Q: A phenylalanine in a loop of the target offers its ring to the antibody's light chain. The target is an FCP1 homology domain-containing protein from Desulfomicrobium baculatum, and the binder is an antibody Fv.

Target sequence: MIDRMDVIALDLEGTLISDAESQRPRPGLRKFLVACKKMAGRVVMFTAVKEDRFRAVARSLVNRRYVPPWFENMEYISWSGFKKDLRFIPRANPELAVLVDDYPDFVLSEQVHRWIKVESFQSPYSCYDTELSRVLKILEQMNE

Starting binder: VH: EVKLVESEGGLVQPGSSMKFSCTASGFIFADYEMAWVRQVPGKGLEWVANISGISSKPDYLDSLKSRFIISRDNAKNILYLQMSSLKSEDTATYYCARQFSTSGFAYWGQGTTLTVSS VL: DIVMTQSQKFMSTSVGDRVSVTCKASQNIVKFLAWYQQKPGQSPKALIYSATKRFSGVPDRFTGSGSGTDFTLTINNVQSEDLAYFCQQDNLQSSTFGGGTKLEIK

Predicted starting complex, target first:
Amino acid sequence: MIDRMDVIALDLEGTLISDAESQRPRPGLRKFLVACKKMAGRVVMFTAVKEDRFRAVARSLVNRRYVPPWFENMEYISWSGFKKDLRFIPRANPELAVLVDDYPDFVLSEQVHRWIKVESFQSPYSCYDTELSRVLKILEQMNE
Amino acid sequence: EVKLVESEGGLVQPGSSMKFSCTASGFIFADYEMAWVRQVPGKGLEWVANISGISSKPDYLDSLKSRFIISRDNAKNILYLQMSSLKSEDTATYYCARQFSTSGFAYWGQGTTLTVSS
Amino acid sequence: DIVMTQSQKFMSTSVGDRVSVTCKASQNIVKFLAWYQQKPGQSPKALIYSATKRFSGVPDRFTGSGSGTDFTLTINNVQSEDLAYFCQQDNLQSSTFGGGTKLEIK
């Protein structure tokens, strides 16, 4: 059985951080990103936040030591329309890609088996939030 | 304070060319996608083009992309719209706008009017 | 192309009233919808993004609701000025605007 993943596609707002304006890191963010990078050949940004804004937010998060230095320069997925179709990821097999996202309406119905749902990170923000740890365990199980 | 100031408008004949500029201040210009939106009398608002920040990658309304060129100078904080082969239907108020982090335009200039009349 | 329809071109109201401005998308746009206010002779002012979230500095008397194809801007405590309200969709590559709704204050 081949159930590994070549690509981990990460949402930004509500998944890794609060939103692009407030930029609150979710508890465990740095550890989660380090672990994802060890697990998959590619870790990519798949967000509705425009690339230039993502780069600026990422630069701020790196400077504040909430994320690894590579986060600022990670691959950003260019996409359009209203669904985060894994086929937007260049040179990737959608059946070997995983989407980590808090917003179900972005997920194509035929790709739900490749989606890891995250509870949205929103106000009031809890320092006891453990969603990234839960997601990491799921990713580890998929990667065996 | 975010400010967007368009260059002076004008009256031109059909077939002419015109270039608008928009001077930006109060934010890191290169960090933001910028856009031109026009308002045609009696027809409301119409998106013309946008351009990404550092990469300066443009996208256009399909009907305009053969005649209009959006560009930016990130060192001078200036957004441009070069318009050629102008037609009477290009008569409008043109707004410089800053894209929000996801969708929508958080900040708008005061607008500049182009009149294309024979 | 995605068409944004604001079926009510004009709405009569009075200062202090609660009004709802509607916008319908020709296809599912999820939450990629913004609302703008425009006074005569002025540029648009941003009110709502992502269907329900207020831009910084926008009073809480403006509330956005809806998702998919049907969206509403609710305006509480209407002020004494004639104003137009526009919706906009943005699919991360291009955008289209609704035709607008003008409030006429009695």

How do they meet?

A: All structures and binding effects here are computed estimates, untested by experiment. Binder residues are marked HC (heavy chain) or LC (light chain) and numbered sequentially along each chain; unmarked residues are the target's. The LC gathers around that ring, Phe82, and nearby Trp79, Tyr103 and Phe106. The HC faces a charged stretch including Lys50, Asp52, Arg53 and Arg59. This design is the first baseline.

Q: Does the variant with HC D31R and LC F32D hold the target more tightly?

A: Seemingly not; its predicted grip loosens greatly. In the baseline, HC Asp31 in CDR-H1 forms a salt bridge with Arg59, and LC Phe32 in CDR-L1 lies against Ala48, Phe82 and Phe106. The variant cannot be placed reliably, but like charges meeting and an acid entering a greasy patch could both hurt.

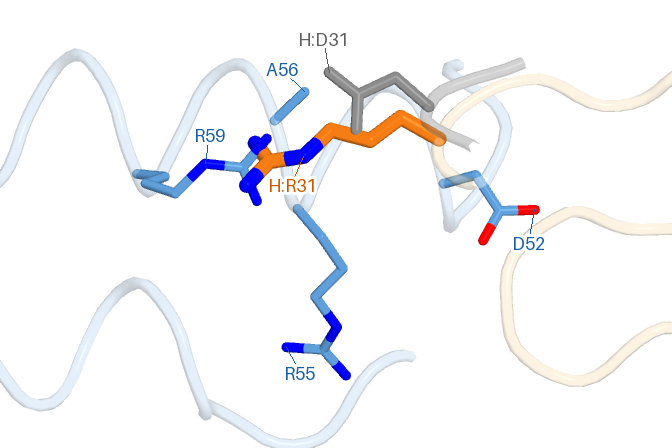
HC D31R overlaid on the baseline pose near Asp52, Ala56 and Arg59, with the old side chain gray, the new one orange and target residues blue. Only one of the repeated predictions is pictured each time, with dashes for its possible hydrogen bonds; the discussion ignores those that don't recur across predictions.

Q: How does HC F100L with HC S101Y compare with the baseline in affinity?

A: It is predicted to fall far short. In CDR-H3, HC Phe100 rests against Glu21, while HC Ser101 touches Arg53 and makes a backbone hydrogen bond with Lys50. The new arrangement is uncertain; leucine may cover less surface, or tyrosine may crowd a spot suited to serine.

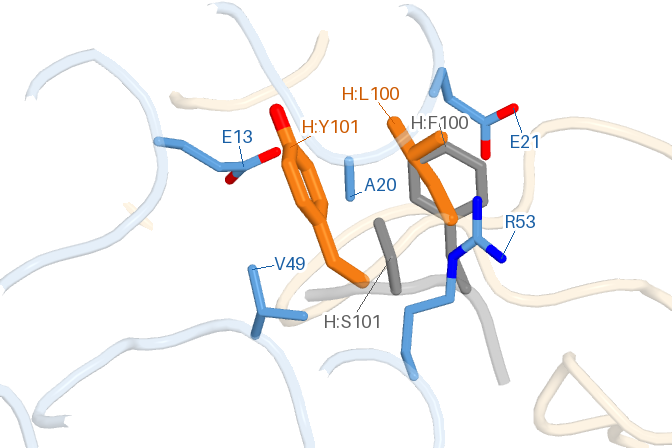
HC F100L and HC S101Y near Glu21, Val49 and Arg53.

Q: Do HC Y32G and LC N91P weaken or strengthen the association?

A: They weaken it sharply in the prediction. HC Tyr32 lies along Arg53, and LC Asn91 in CDR-L3 meets Phe82. No dependable structure emerges, though glycine removes the supporting ring and proline may distort the loop.

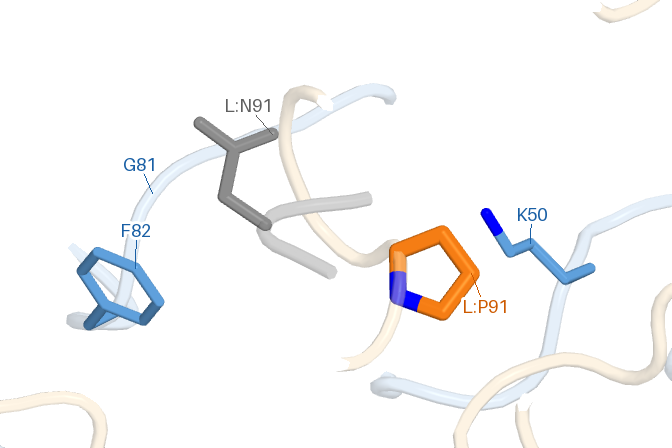
LC N91P overlaid on the baseline pose near Lys50, Gly81 and Phe82.

Q: Does binding rise after HC I54V and LC F32M?

A: Yes, predicted binding rises greatly, making this the baseline. HC Ile54 in CDR-H2 only grazes Asp52, whereas the valine's backbone hydrogen-bonds to it. LC Met32 gives up Ala48 but keeps Phe82 and Phe106. A smaller HC side chain may let the loop approach, and flexible methionine may fit the rings better; their shares cannot be separated.

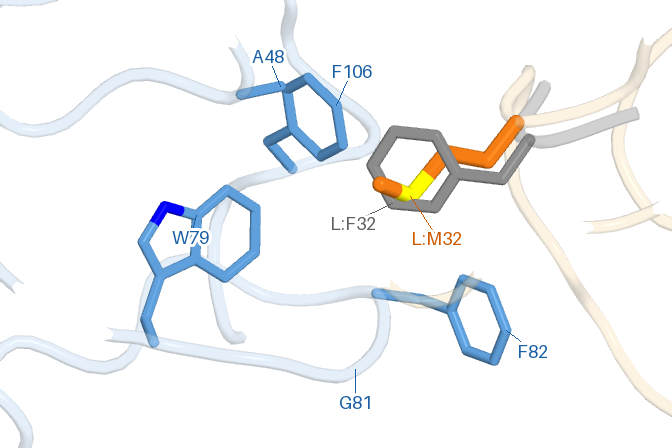
LC F32M near Ala48, Phe82 and Phe106.

Q: Does the variant with LC V30Q and LC N91Q grip more tightly?

A: Seemingly not; the modelled grip is far looser. LC Val30 nestles among Phe82, Tyr103 and Phe106, and LC Asn91 now also shares a backbone hydrogen bond with Gly81. The variant's placement is unreliable, but long polar side chains may fit poorly among these rings.

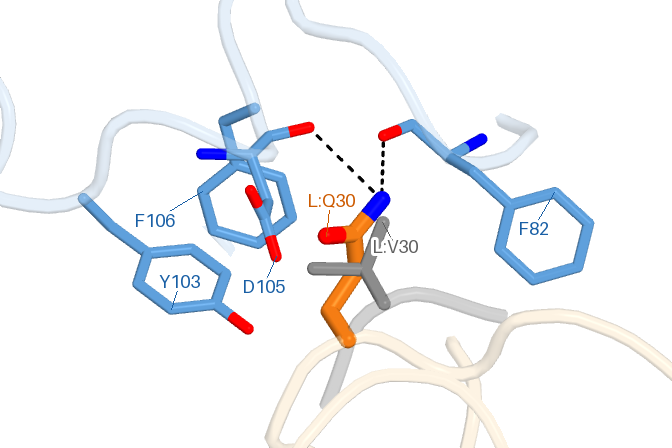
LC V30Q near Phe82, Tyr103 and Phe106.

Q: How does HC Y32W with LC V30K compare?

A: Its expected affinity is far below the baseline's. HC Tyr32 now hydrogen-bonds to Arg53 as well as lying against it. Tryptophan is bulkier and lacks the hydroxyl, while lysine brings charge to the aromatic pocket of LC Val30. Either could matter, and the new contacts are unresolved.

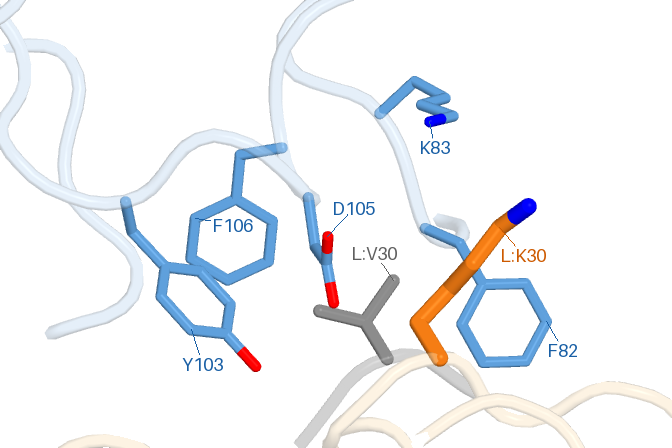
LC V30K near Phe82, Tyr103 and Phe106.

Q: Does HC Y32M alone weaken or strengthen the association?

A: The prediction is that it weakens it. Methionine still touches Arg53 but loses the hydrogen bond. HC Gln99 and HC Ser101 lose their hold on the Lys50 and Arg53 region, while HC Ser52 and HC Ser55 gain hydrogen bonds to Asp52. This lone swap suggests that tyrosine helps seat the neighboring loops.

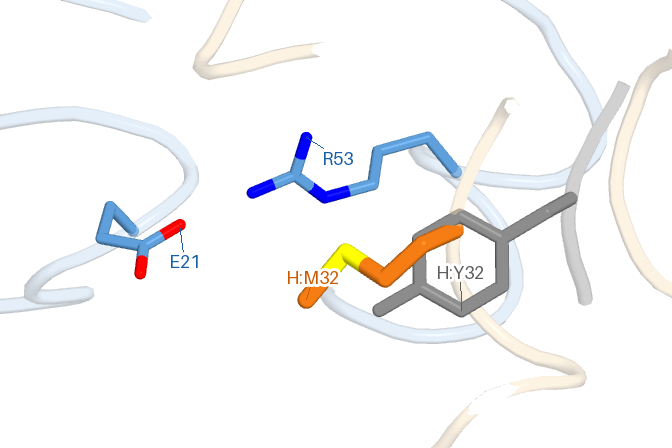
HC Y32M near Glu21 and Arg53.

Q: Does binding rise after HC V54E and LC M32F?

A: No, computed binding falls steeply. LC Phe32 regains Ala48, but HC Glu54 loses the backbone hydrogen bond and only brushes Asp52. Repulsion between the acids is plausible, although the swaps also give up the methionine.

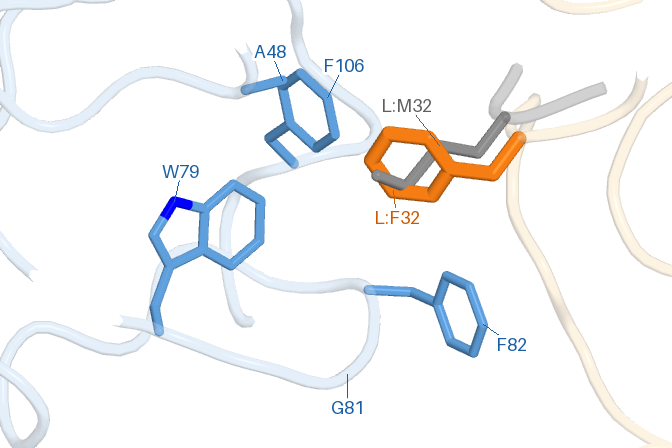
LC M32F near Ala48, Phe82 and Phe106.

Q: Does the variant with HC E33D and LC N91R hold on more tightly?

A: Seemingly not; its predicted hold loosens. HC Glu33 forms a salt bridge with Lys50 that the shorter aspartate does not keep. LC Arg91 reaches Trp79 and Phe82 but loses the Gly81 bond. Again CDR-H3 sheds contacts with Lys50 and Arg53 while CDR-H2 gains some with Asp52, apparently a poor exchange.

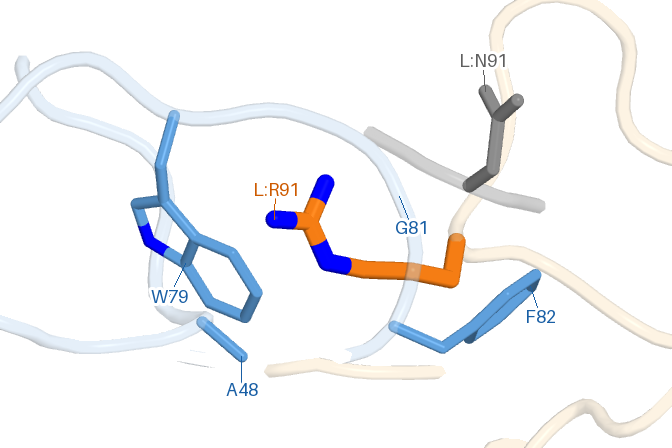
LC N91R near Trp79, Gly81 and Phe82.

Q: How does HC D31G with LC K31P measure up?

A: It trails the baseline badly in predicted affinity. Glycine cannot replace the salt bridge from HC Asp31 to Arg59. LC Lys31 leans on Tyr103 and Phe106, and proline may shorten that reach or bend CDR-L1. The variant's binding geometry remains uncertain.

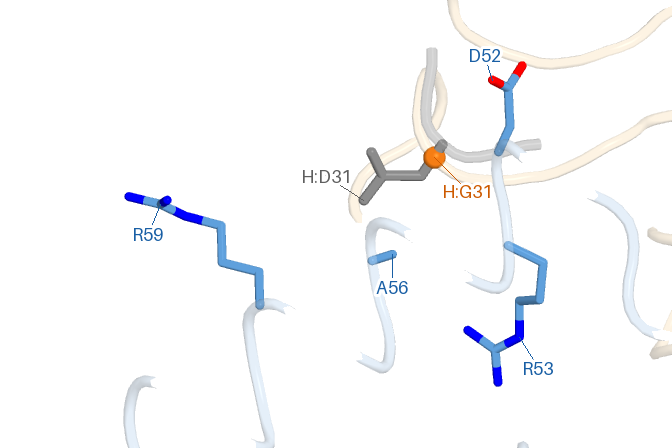
HC D31G near Ala56 and Arg59.

Q: Does HC A30L weaken or strengthen the association?

A: It strengthens the modelled association and becomes the baseline. Both alanine and leucine at this CDR-H1 position only skim Asp52, so the contacts do not explain the gain.

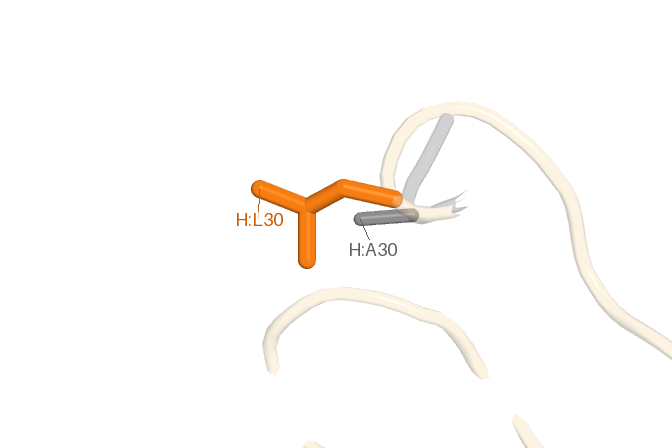
HC A30L, with no target residue close enough to be drawn.

Q: Does binding rise after HC D31W and HC F100W?

A: No, it is predicted to fall. HC Trp31 keeps the contact with Ala56 but loses the Arg59 salt bridge, and HC Tyr32 loses its hydrogen bond to Arg53. HC Trp100 meets Glu21 as phenylalanine does. Extra ring area seemingly cannot replace those polar links.

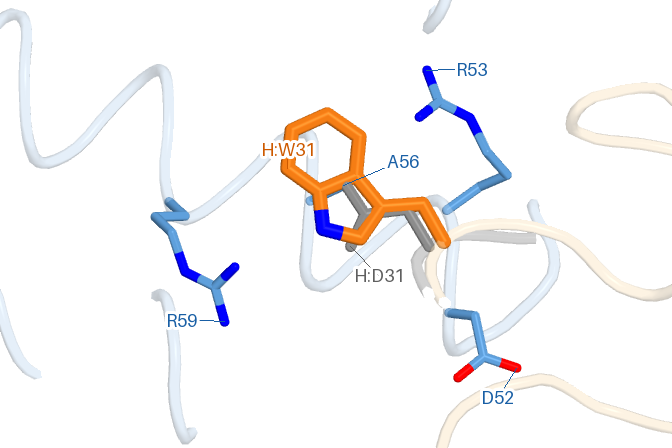
HC D31W near Arg53, Ala56 and Arg59.

Q: Does the variant with HC Y32E and LC K31V cling more tightly?

A: Seemingly not; its computed grip loosens greatly. HC Glu32 forms a salt bridge with Arg53 in place of tyrosine's hydrogen bond and close packing. LC Val31 keeps Tyr103 but loses Phe106. Pairing charges may not make up for the lost surface.

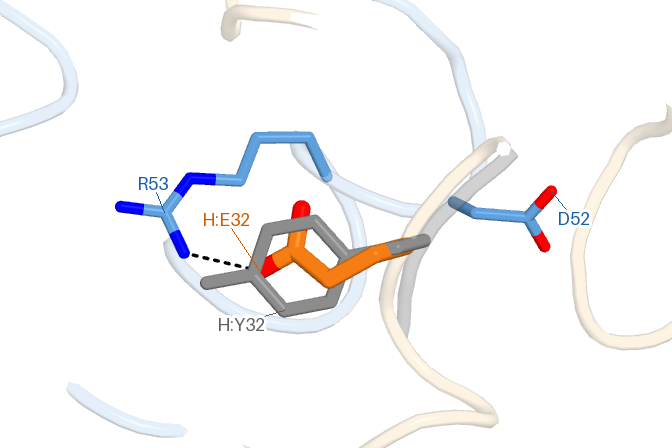
HC Y32E near Asp52 and Arg53.

Q: Where does HC D31N with LC L92S stand against the baseline?

A: Far below it in predicted affinity. Neutral HC Asn31 keeps Ala56 but loses the Arg59 salt bridge. In CDR-L3, LC Leu92 covers Ala48 and Trp79, whereas serine hydrogen-bonds to Lys50, and LC Gln93 settles against Ser80. These gains probably do not offset the lost charge and nonpolar cover.

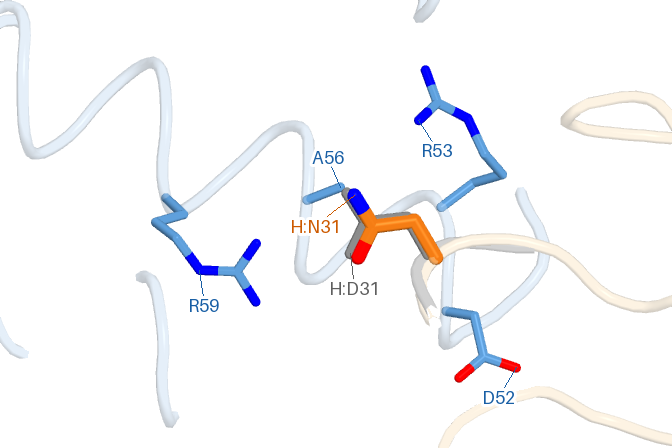
HC D31N near Ala56 and Arg59.

Q: Do HC E33A and LC N91R weaken or strengthen the association?

A: They are expected to weaken it greatly, and no trustworthy pose results. HC Glu33 only grazes Lys50 and Asp52 in this baseline, so a lost salt bridge is not the evident cause. Arginine may again disturb the bond from LC Asn91 to Gly81, though it never appears alone.

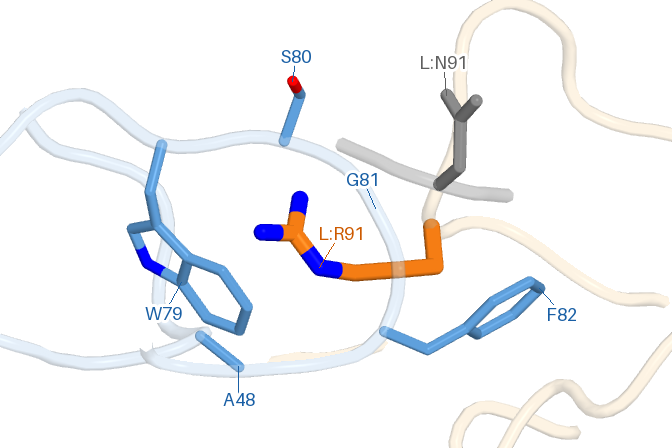
LC N91R near Trp79, Gly81 and Phe82.

Q: Does binding rise after HC T102K and LC L92Y?

A: No, predicted binding stays about flat, and the baseline stands. HC Thr102 in CDR-H3 touches Ala48 and Val49; lysine leaves Ala48 and forms salt bridges with Glu13 and Glu21. LC Tyr92 keeps Ala48 and Trp79, adds Lys50 and hydrogen-bonds to the Ala48 backbone, while LC Met32 gains Trp79. The cost of stripping water from polar groups may cancel these additions.

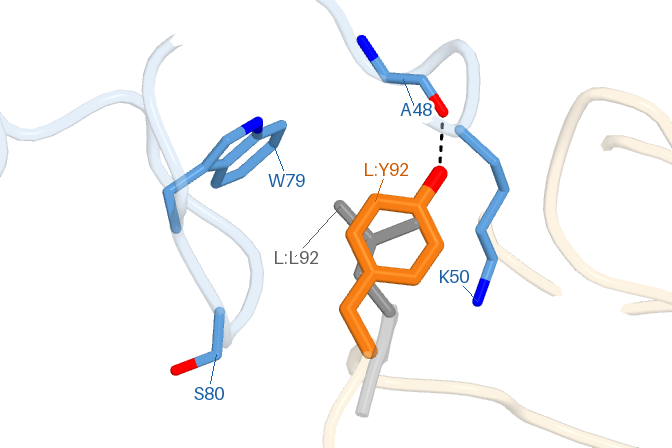
LC L92Y near Ala48, Lys50 and Trp79.

Q: Does the variant with HC S55T and LC Q93K hold the target more tightly?

A: Seemingly yes; its predicted grip tightens, and both swaps are kept. HC Thr55 brushes Glu51, where serine has no lasting contact, and LC Lys93 grazes Ser80 as glutamine does. HC Glu33 and HC Ser52 gain hydrogen bonds to Asp52, and HC Val54 meets Glu51, while LC Lys31 loses Phe106 and LC Leu92 loses Ala48. The benefit may come from indirect resettling.

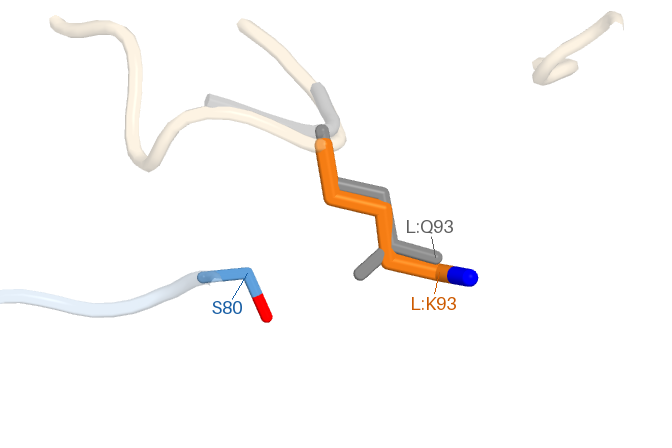
LC Q93K near Ser80.

Q: Which design is best overall?

A: This last one, carrying HC A30L, HC I54V, HC S55T, LC F32M and LC Q93K. It is predicted to bind far better than the start, with a confidently modelled interface.

Final binder: VH: EVKLVESEGGLVQPGSSMKFSCTASGFIFLDYEMAWVRQVPGKGLEWVANISGVTSKPDYLDSLKSRFIISRDNAKNILYLQMSSLKSEDTATYYCARQFSTSGFAYWGQGTTLTVSS VL: DIVMTQSQKFMSTSVGDRVSVTCKASQNIVKMLAWYQQKPGQSPKALIYSATKRFSGVPDRFTGSGSGTDFTLTINNVQSEDLAYFCQQDNLKSSTFGGGTKLEIK

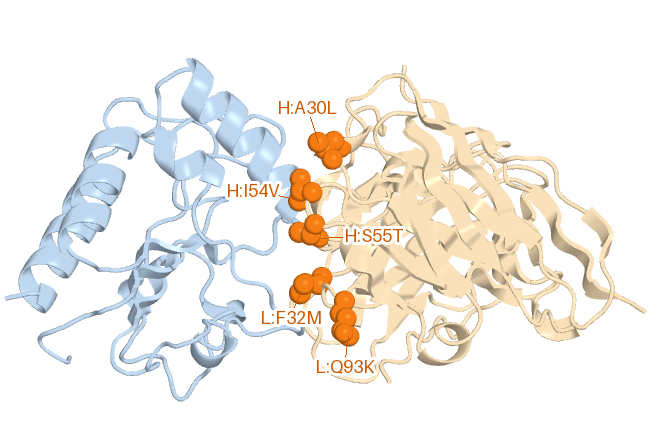
The final complex, with the target pale blue, the binder pale orange and side chains that differ from the start as orange spheres.

Q: What does this target want from a binder?

A: Around Phe82, Tyr103 and Phe106, the predictions favor nonpolar surface from LC Ile29, LC Val30 and LC Met32, with the long LC Lys31 alongside. They favor LC Asn91 keeping its backbone bond to Gly81, and a sizeable side chain such as LC Leu92 over Trp79.

On the charged side, they favor acidic HC Asp31 facing Arg59 and the ring and hydroxyl of HC Tyr32 against Arg53. Small HC Ser101 holds the Lys50 backbone, while LC Asp90 pairs with that lysine's charge in the final design. Compact HC Ser52, HC Gly53 and HC Val54 meet Asp52. At the edge, HC Leu30 helps for reasons unclear.

The predictions discourage removing the HC Asp31 charge, replacing HC Tyr32, bringing an acid next to Asp52, and putting polar groups or proline among the target's rings. Most of these lessons come from paired swaps, so individual blame is tentative, and added contacts alone do not ensure better predicted binding.